Designing a minibinder against an S4 domain protein

Our target is an RNA-binding S4 domain-containing protein, or possibly one domain of it. Here is its sequence: MEQQVRIDKFLWSIRVYKTRTEAADACRSGKVSVNGAEAKASRDVKAGDTVSVRKGSVHFQYRVIVPIGNRVGAKLVPEFAEDITPQEELDKLNAPFETVYIRRDRGTGRPTKKERRDLDRLMDELL

The site combines a few strands and loops with the target's largely helical C-terminal stretch. We start from this 89-residue helical minibinder: QVSREDLIMLFGHFINFAFAVFQEDREQIKYQYDLMYRYAERKGIEFDFLDDFDLDNIDLKEVKKAIREIKNNKEEKELLKEAWKRYRQ

Computed backbone of the complex, before any changes:
Amino acid sequence: MEQQVRIDKFLWSIRVYKTRTEAADACRSGKVSVNGAEAKASRDVKAGDTVSVRKGSVHFQYRVIVPIGNRVGAKLVPEFAEDITPQEELDKLNAPFETVYIRRDRGTGRPTKKERRDLDRLMDELL
Amino acid sequence: QVSREDLIMLFGHFINFAFAVFQEDREQIKYQYDLMYRYAERKGIEFDFLDDFDLDNIDLKEVKKAIREIKNNKEEKELLKEAWKRYRQ
Repeated sequence: MEQQVRIDKFLWSIRVYKTRTEAADACRSGKVSVNGAEAKASRDVKAGDTVSVRKGSVHFQYRVIVPIGNRVGAKLVPEFAEDITPQEELDKLNAPFETVYIRRDRGTGRPTKKERRDLDRLMDELL
Repeated sequence: QVSREDLIMLFGHFINFAFAVFQEDREQIKYQYDLMYRYAERKGIEFDFLDDFDLDNIDLKEVKKAIREIKNNKEEKELLKEAWKRYRQ
């Protein structure tokens, strides 16, 4: 017998989304994929599946360990889902101290002389 | 439990957000706010500033005012100073 659960219920259960409705909305908006394919909210997931979730600017990835359908506490989540998010995505959250103000369409680059002066002026005002 | 290091990292995100606001770059404001929000959420940090934002209807005057008020809180100002020091390294 293979245990399966709807992806929207699973994502809510492992605390990726705060509510079941929010998870379903994410699926409808094309933010959720299972094994590389965009998933409807009713798509079933099972152990071993890879789930990708775009939350704003960050692309999270999880491997299903146990496809639970009930919301668990945050400390228990690793028993049911493995966070396999690529390090480059995690770096967006964990490496804020780059000096580069980057427009997304320009990629990485050094700030202009004006941008550096504006940043220095701002920080002089706030400190 | 939230460590001082976690708070300094949050304030690194705050610098990026504040800069986007003062550049009036609305797309970058949304991006940087999202990163700041996601970081705070993952670390379990409550940051009152994060609870009040309507990203679909950004009032730049109000946001700039709220950012400037951070200097009125001694602890937050010290965290911002530490984050700025790291930002320049």

Nothing here is measured in a lab: every structure and every effect is computed. Each candidate is made from, and compared with, the best design so far, which we call the parent sequence.

We begin with p.Met9Ile/p.Gln23Met in the binder's first helix. Met9 rests on target Asn94, Pro96 and Phe97, and Gln23 hydrogen-bonds to target Asp118. This candidate is predicted to outperform the parent sequence, so both mutations stay. Ile9 keeps only Pro96, and Met23 just grazes Asp118. These sparser contacts don't explain the gain, and neither mutation can take the credit alone.

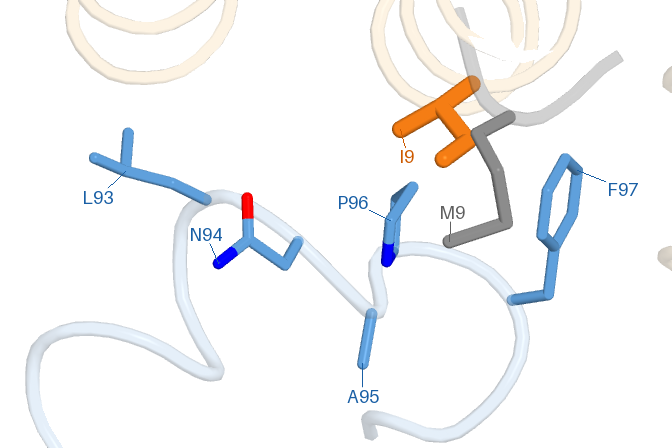
Here is p.Met9Ile beside target Asn94, Pro96 and Phe97, with the old side chain gray, the new one orange and the target's residues blue. Only one of the repeated predictions is pictured each time, with dashes for its possible hydrogen bonds; the text goes by what most predictions agree on, which may be fewer bonds.

Next, p.Gln1His changes the binder's N-terminal residue, which has no lasting target contact. Modelled binding is about as strong as in the parent sequence. Histidine finds no partner either, and Gln1 stays.

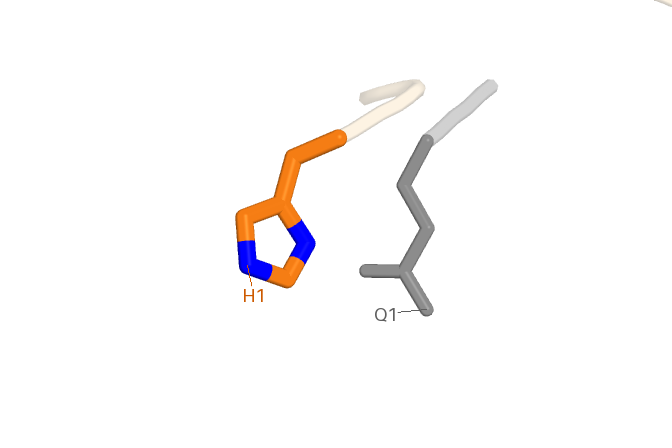
This is p.Gln1His, with no target residue near enough to draw.

Now take p.His13Tyr/p.Gln28Glu. His13, in helix 1, hydrogen-bonds to the backbone of target Leu93 and lies against Leu93 and Pro96. Gln28, in helix 2, brushes target Ile102 and Arg104. Predicted binding is severely impaired, and we drop the pair. Tyr13 keeps histidine's contacts, Glu28 meets target Tyr101, and helix 2 trades contacts with target Ser57 for Lys55 and Gly56. None of this clearly accounts for so large a loss.

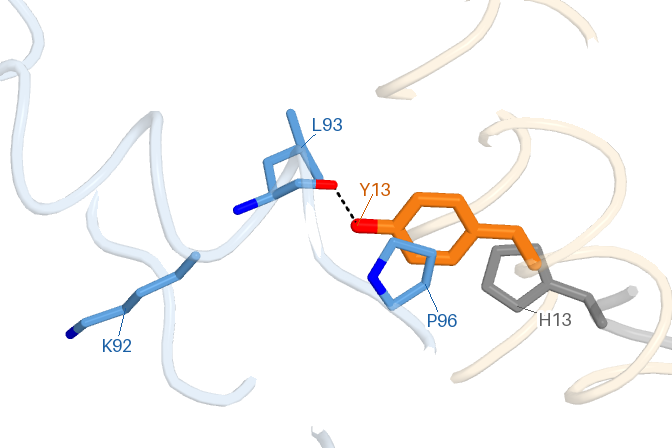
We see p.His13Tyr beside target Lys92, Leu93 and Pro96.

What about p.Gln28Glu alone, at that same lightly touching position? The binder is predicted to perform like the parent sequence, which we keep. Glu28 lies against target Tyr101 and Ile102 at no apparent cost, pointing to Tyr13 as the likely problem in the previous pair.

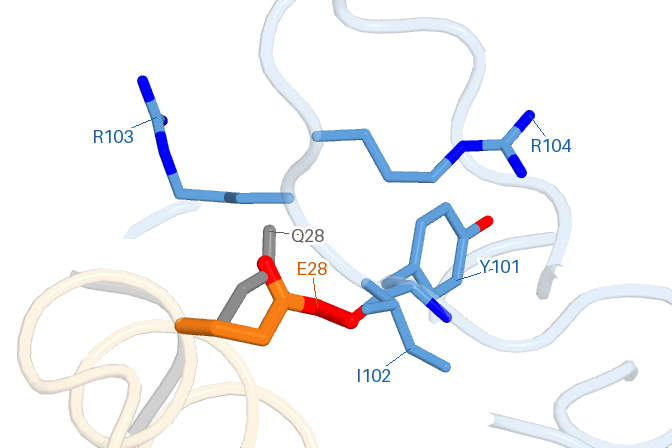
Here p.Gln28Glu appears with target Tyr101 through Arg104.

In p.His13Tyr/p.Ala20Ile, the histidine on target Leu93 and Pro96 changes along with a helix 1 alanine that has no steady partner. Computed binding is far weaker, and neither mutation is kept. Ile20 reaches target Tyr101, but the binder shifts, and helix 1 loses contacts with target Leu122 and Met123. Tyr13 again retains its partners, so perhaps its larger ring fits only at a cost to the surrounding interface.

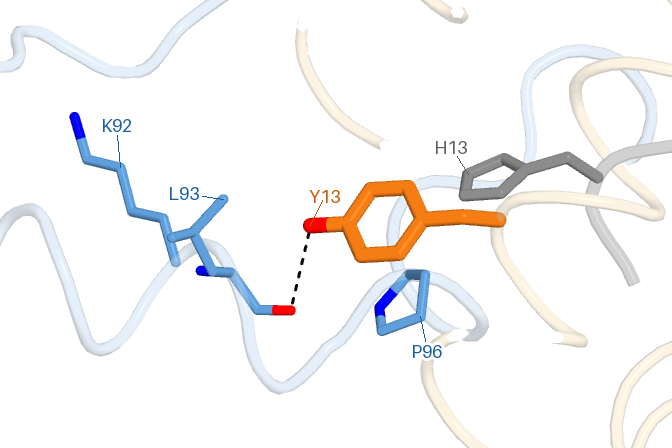
This candidate's p.His13Tyr is shown with target Lys92, Leu93 and Pro96.

Over in helix 4, p.Arg68Lys replaces an arginine that forms a salt bridge with target Glu125. Predicted binding is preserved. Lysine makes the same bridge, suggesting that either positive side chain serves. Arg68 stays.

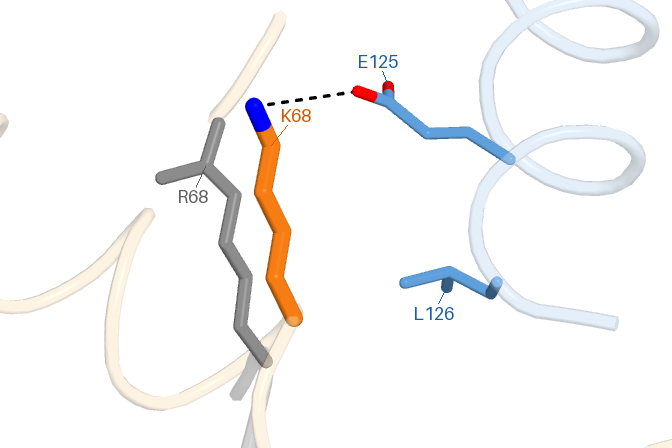
Target Glu125 and Leu126 are drawn beside p.Arg68Lys.

Back in helix 1, p.His13Phe/p.Phe22Tyr changes the histidine bonded to target Leu93 and a phenylalanine resting on target Leu122. The candidate is predicted to fall far short of the parent sequence and is discarded. It cannot be placed reliably on the target, so we have no new contacts to read. Phenylalanine cannot make histidine's side-chain hydrogen bond, but the hydroxyl added at position 22 may also matter.

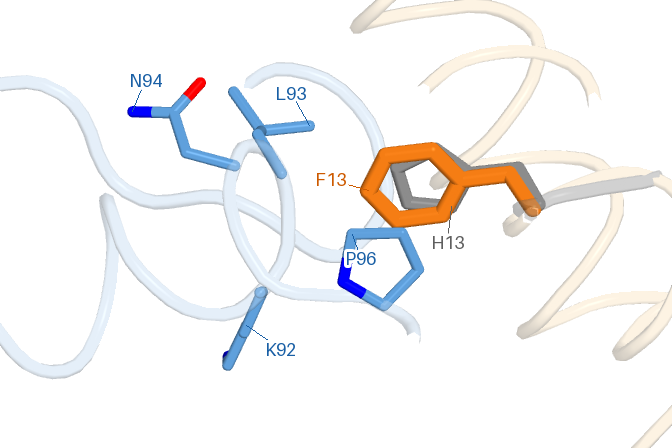
Laid onto the parent sequence's pose, p.His13Phe appears with target Leu93, Asn94 and Pro96.

With p.Gln32Arg, we alter a helix 2 residue that skims target Ile102. Expected binding is about as strong as before, so Gln32 remains. Arginine hydrogen-bonds to the backbone of target Val100 and leans on Tyr101. Added contacts, you see, need not add up to a better design.

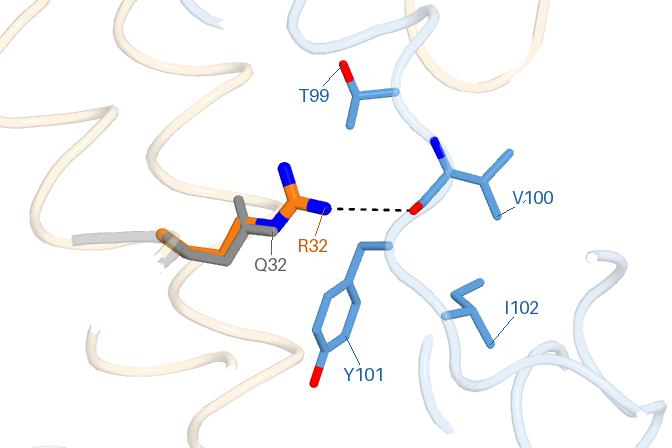
Here is p.Gln32Arg alongside target Thr99 through Ile102.

In helix 5, p.Ala83Ile replaces an alanine sitting against target Phe97. Predicted binding is impaired, and we keep alanine. Ile83 still touches Phe97, but contacts rearrange elsewhere, with binder Leu80 losing target Leu126. The branched side chain may be too bulky for this close approach.

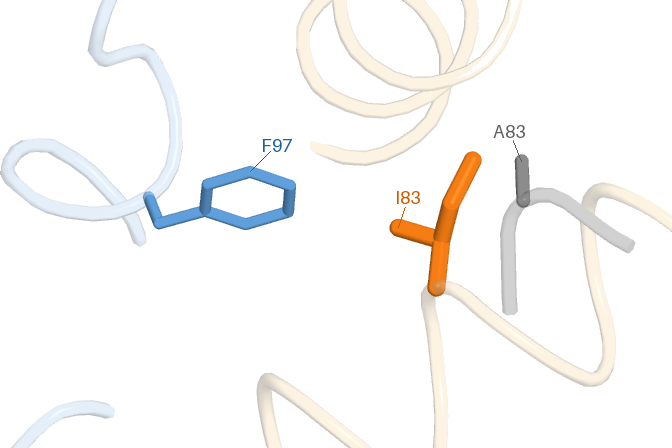
We see p.Ala83Ile against target Phe97.

On the same helix, p.Lys77Arg changes a lysine that touches the target's terminal Leu127 and hydrogen-bonds to its backbone. The modelled binder performs like the parent sequence. Arginine reproduces both interactions, as another long hydrogen-bond donor might, and Lys77 stays.

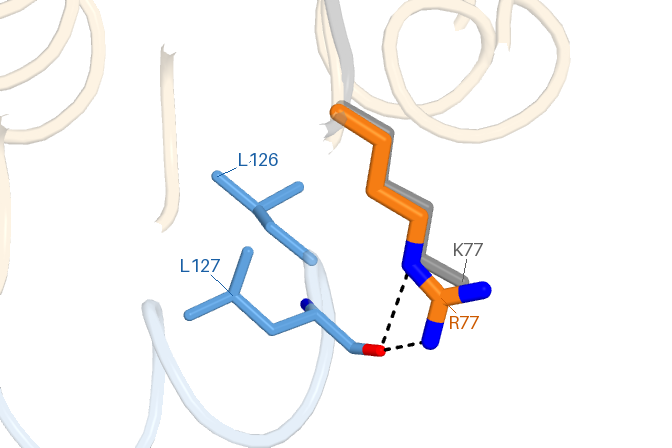
This is p.Lys77Arg near target Leu126 and Leu127.

Now consider p.Asp56Val, at a binder loop residue with no stable target contact. In this variant, predicted binding is stronger, and it becomes the parent sequence. Val56 settles against target Thr21, while helix 2 adjusts around target Lys55 to Ser57. Valine probably suits threonine's methyl group better than a charged aspartate, which prefers water.

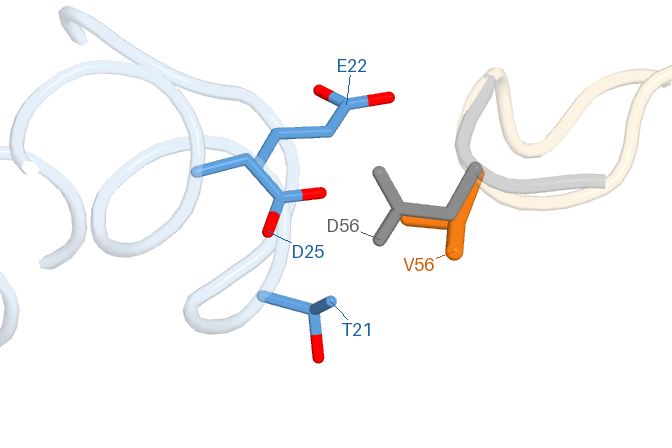
With the old binder laid onto the new pose, p.Asp56Val appears beside target Thr21, Glu22 and Asp25.

Then comes p.Arg38Met in helix 2. Arg38 lies against target Val16, Lys55 and Phe60, and hydrogen-bonds to target Tyr62 and the backbone of Arg15. Computed binding is improved, and we carry the mutation forward. Met38 keeps the packing without those hydrogen bonds. Plausibly, a neutral side chain fills this largely nonpolar spot without bringing a positive charge next to Lys55.

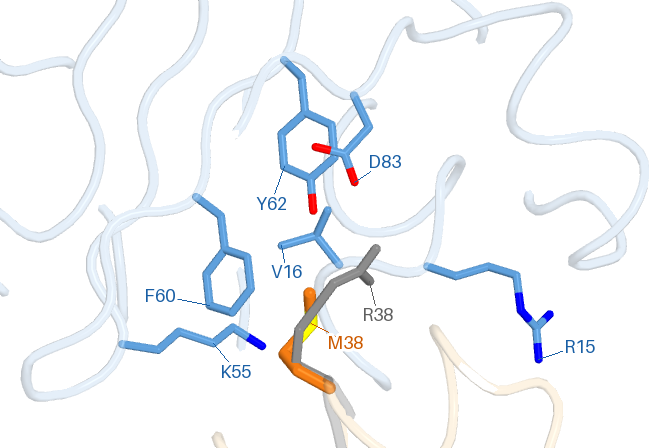
Target Arg15, Val16, Lys55, Phe60 and Tyr62 surround p.Arg38Met.

The pair p.Arg86Glu/p.Tyr87Met changes two helix 5 residues that touch target Phe97, with Tyr87 also hydrogen-bonding to the backbone of target Pro96. This candidate is predicted to underperform the parent sequence and is set aside. Both new residues still touch Phe97, and Met87 reaches target Val100, but the hydrogen bond goes, and binder Ala83 loses Phe97. The charge reversal or the loss of tyrosine could be responsible.

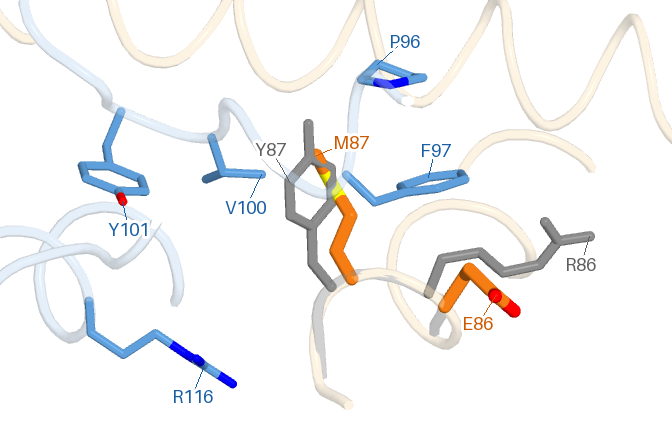
Here is p.Arg86Glu/p.Tyr87Met with target Pro96, Phe97 and Val100.

In the binder loop around Val56, we have p.Leu55Ile/p.Ile58Leu. Leu55 touches target Glu22, while Ile58 has no steady target contact. Modelled binding is stronger, and both mutations join the parent sequence. Ile55 stays on Glu22, and Leu58 still has no partner. Binder Lys30 gains a salt bridge with Glu22, although binder Asp34 brings a like charge close to it and binder Leu50 loses a backbone hydrogen bond to target Lys18. The loop may sit better, but we cannot separate the two mutations.

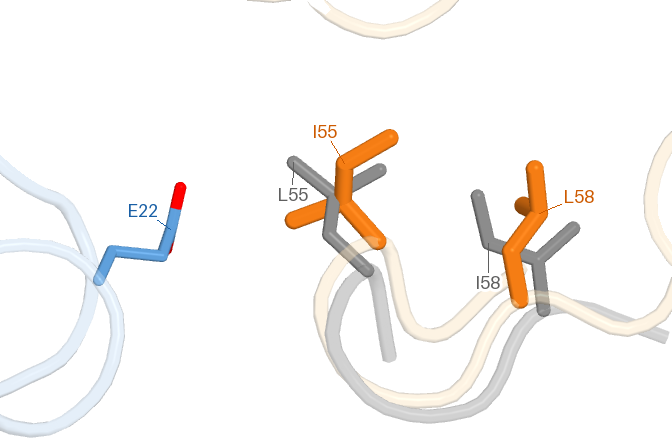
We see p.Leu55Ile/p.Ile58Leu with target Glu22.

Next, p.Glu27Gln removes a charge from a helix 2 residue that does not engage the target. Predicted binding is preserved, presumably because glutamine doesn't engage it either. Glu27 stays.

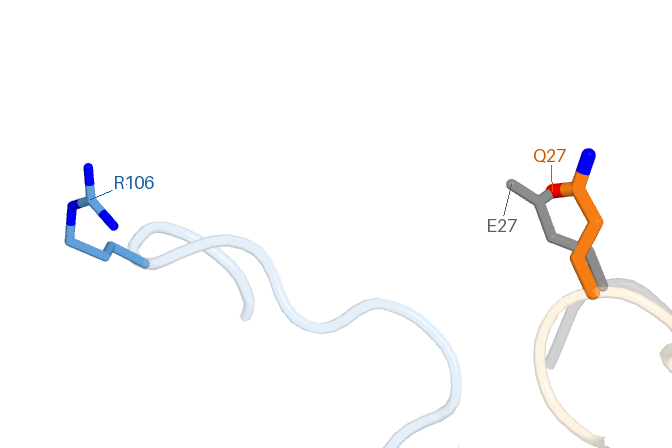
This is p.Glu27Gln with target Arg106.

With p.Tyr87Phe, we remove the hydroxyl from a ring that, in the current parent sequence, simply rests on target Phe97. Predicted performance is about level, so tyrosine remains. Phe87 touches target Pro96, Phe97 and Val100, and the hydroxyl appears dispensable.

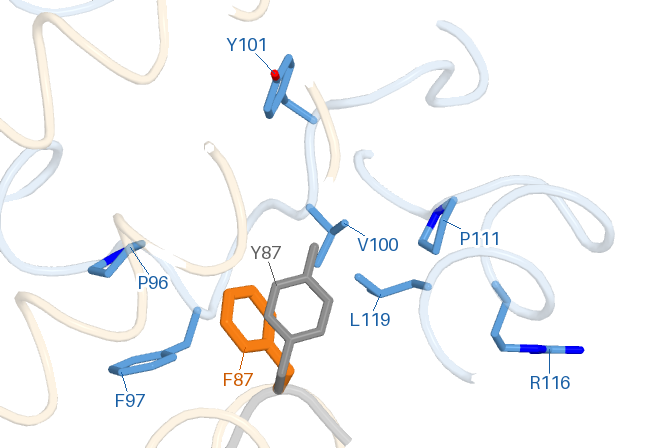
Here p.Tyr87Phe is shown with target Pro96, Phe97 and Val100.

Next door, p.Arg86Glu alone reverses the charge of the arginine on target Phe97. Computed binding is about as strong as in the parent sequence, which stands. Glu86 keeps that contact. Although the parent sequence has changed since, this suggests that Met87 caused the earlier loss, perhaps for want of an aromatic ring.

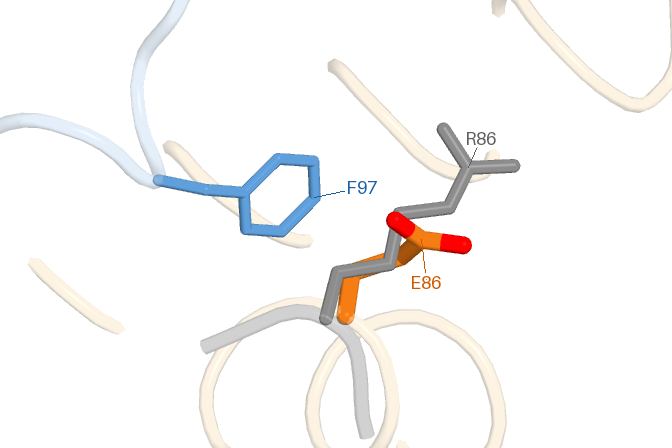
Target Phe97 is drawn beside p.Arg86Glu.

Now p.Met38Gln puts a polar amide in place of the methionine against target Val16, Lys55 and Phe60. Predicted binding is preserved, and Met38 stays. Glutamine loses Val16 but keeps the other packing and hydrogen-bonds to target Lys55 and Tyr62. So the advantage over arginine may come from shedding charge or bulk, more than from being nonpolar.

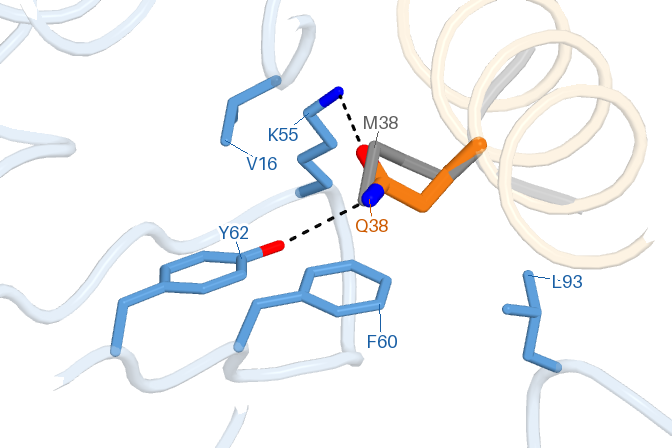
We see p.Met38Gln among target Val16, Lys55, Phe60 and Tyr62.

The best design overall carries p.Met9Ile/p.Gln23Met/p.Arg38Met/p.Leu55Ile/p.Asp56Val/p.Ile58Leu. It is predicted to bind far better than the starting design, with a confidently modelled interface. Here is its sequence: QVSREDLIILFGHFINFAFAVFMEDREQIKYQYDLMYMYAERKGIEFDFLDDFDIVNLDLKEVKKAIREIKNNKEEKELLKEAWKRYRQ

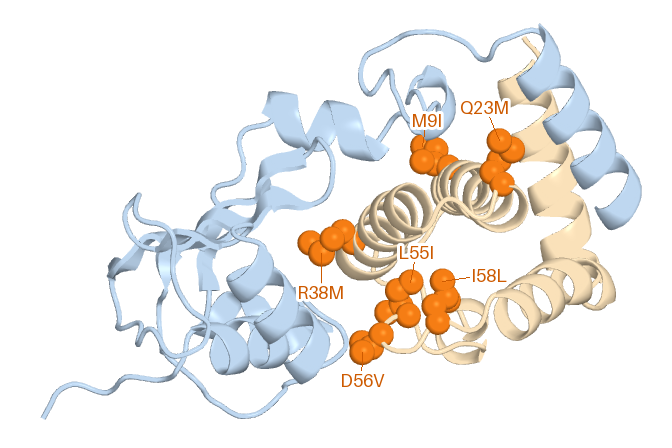
The whole complex shows the target in pale blue and the binder in pale orange, with the mutated side chains as orange spheres.

So what does this target want? The modelled interface rests on nonpolar binder residues, including Ile15, Phe19, Phe22, Leu80 and Trp84, along the target's C-terminal leucines and Met123. Around them, the predictions accept lysine or arginine at binder positions 68 and 77, facing target Glu125 and Leu127. They favor histidine at 13 against target Leu93 and Pro96, and, beside target Phe97, a small residue at 83 and probably an aromatic ring at 87.

Elsewhere, they favor neutral methionine or glutamine at binder position 38 near target Lys55, valine at 56 against target Thr21, and the binder pairs Ile9 with Met23 and Ile55 with Leu58. They are indifferent to the mutations tried at 1, 27, 28, 32 and 86, even where contacts are added. What the predictions suggest avoiding in the binder is a larger ring at 13, arginine at 38, aspartate at 56, bulk at 83 and, probably, losing the ring at 87.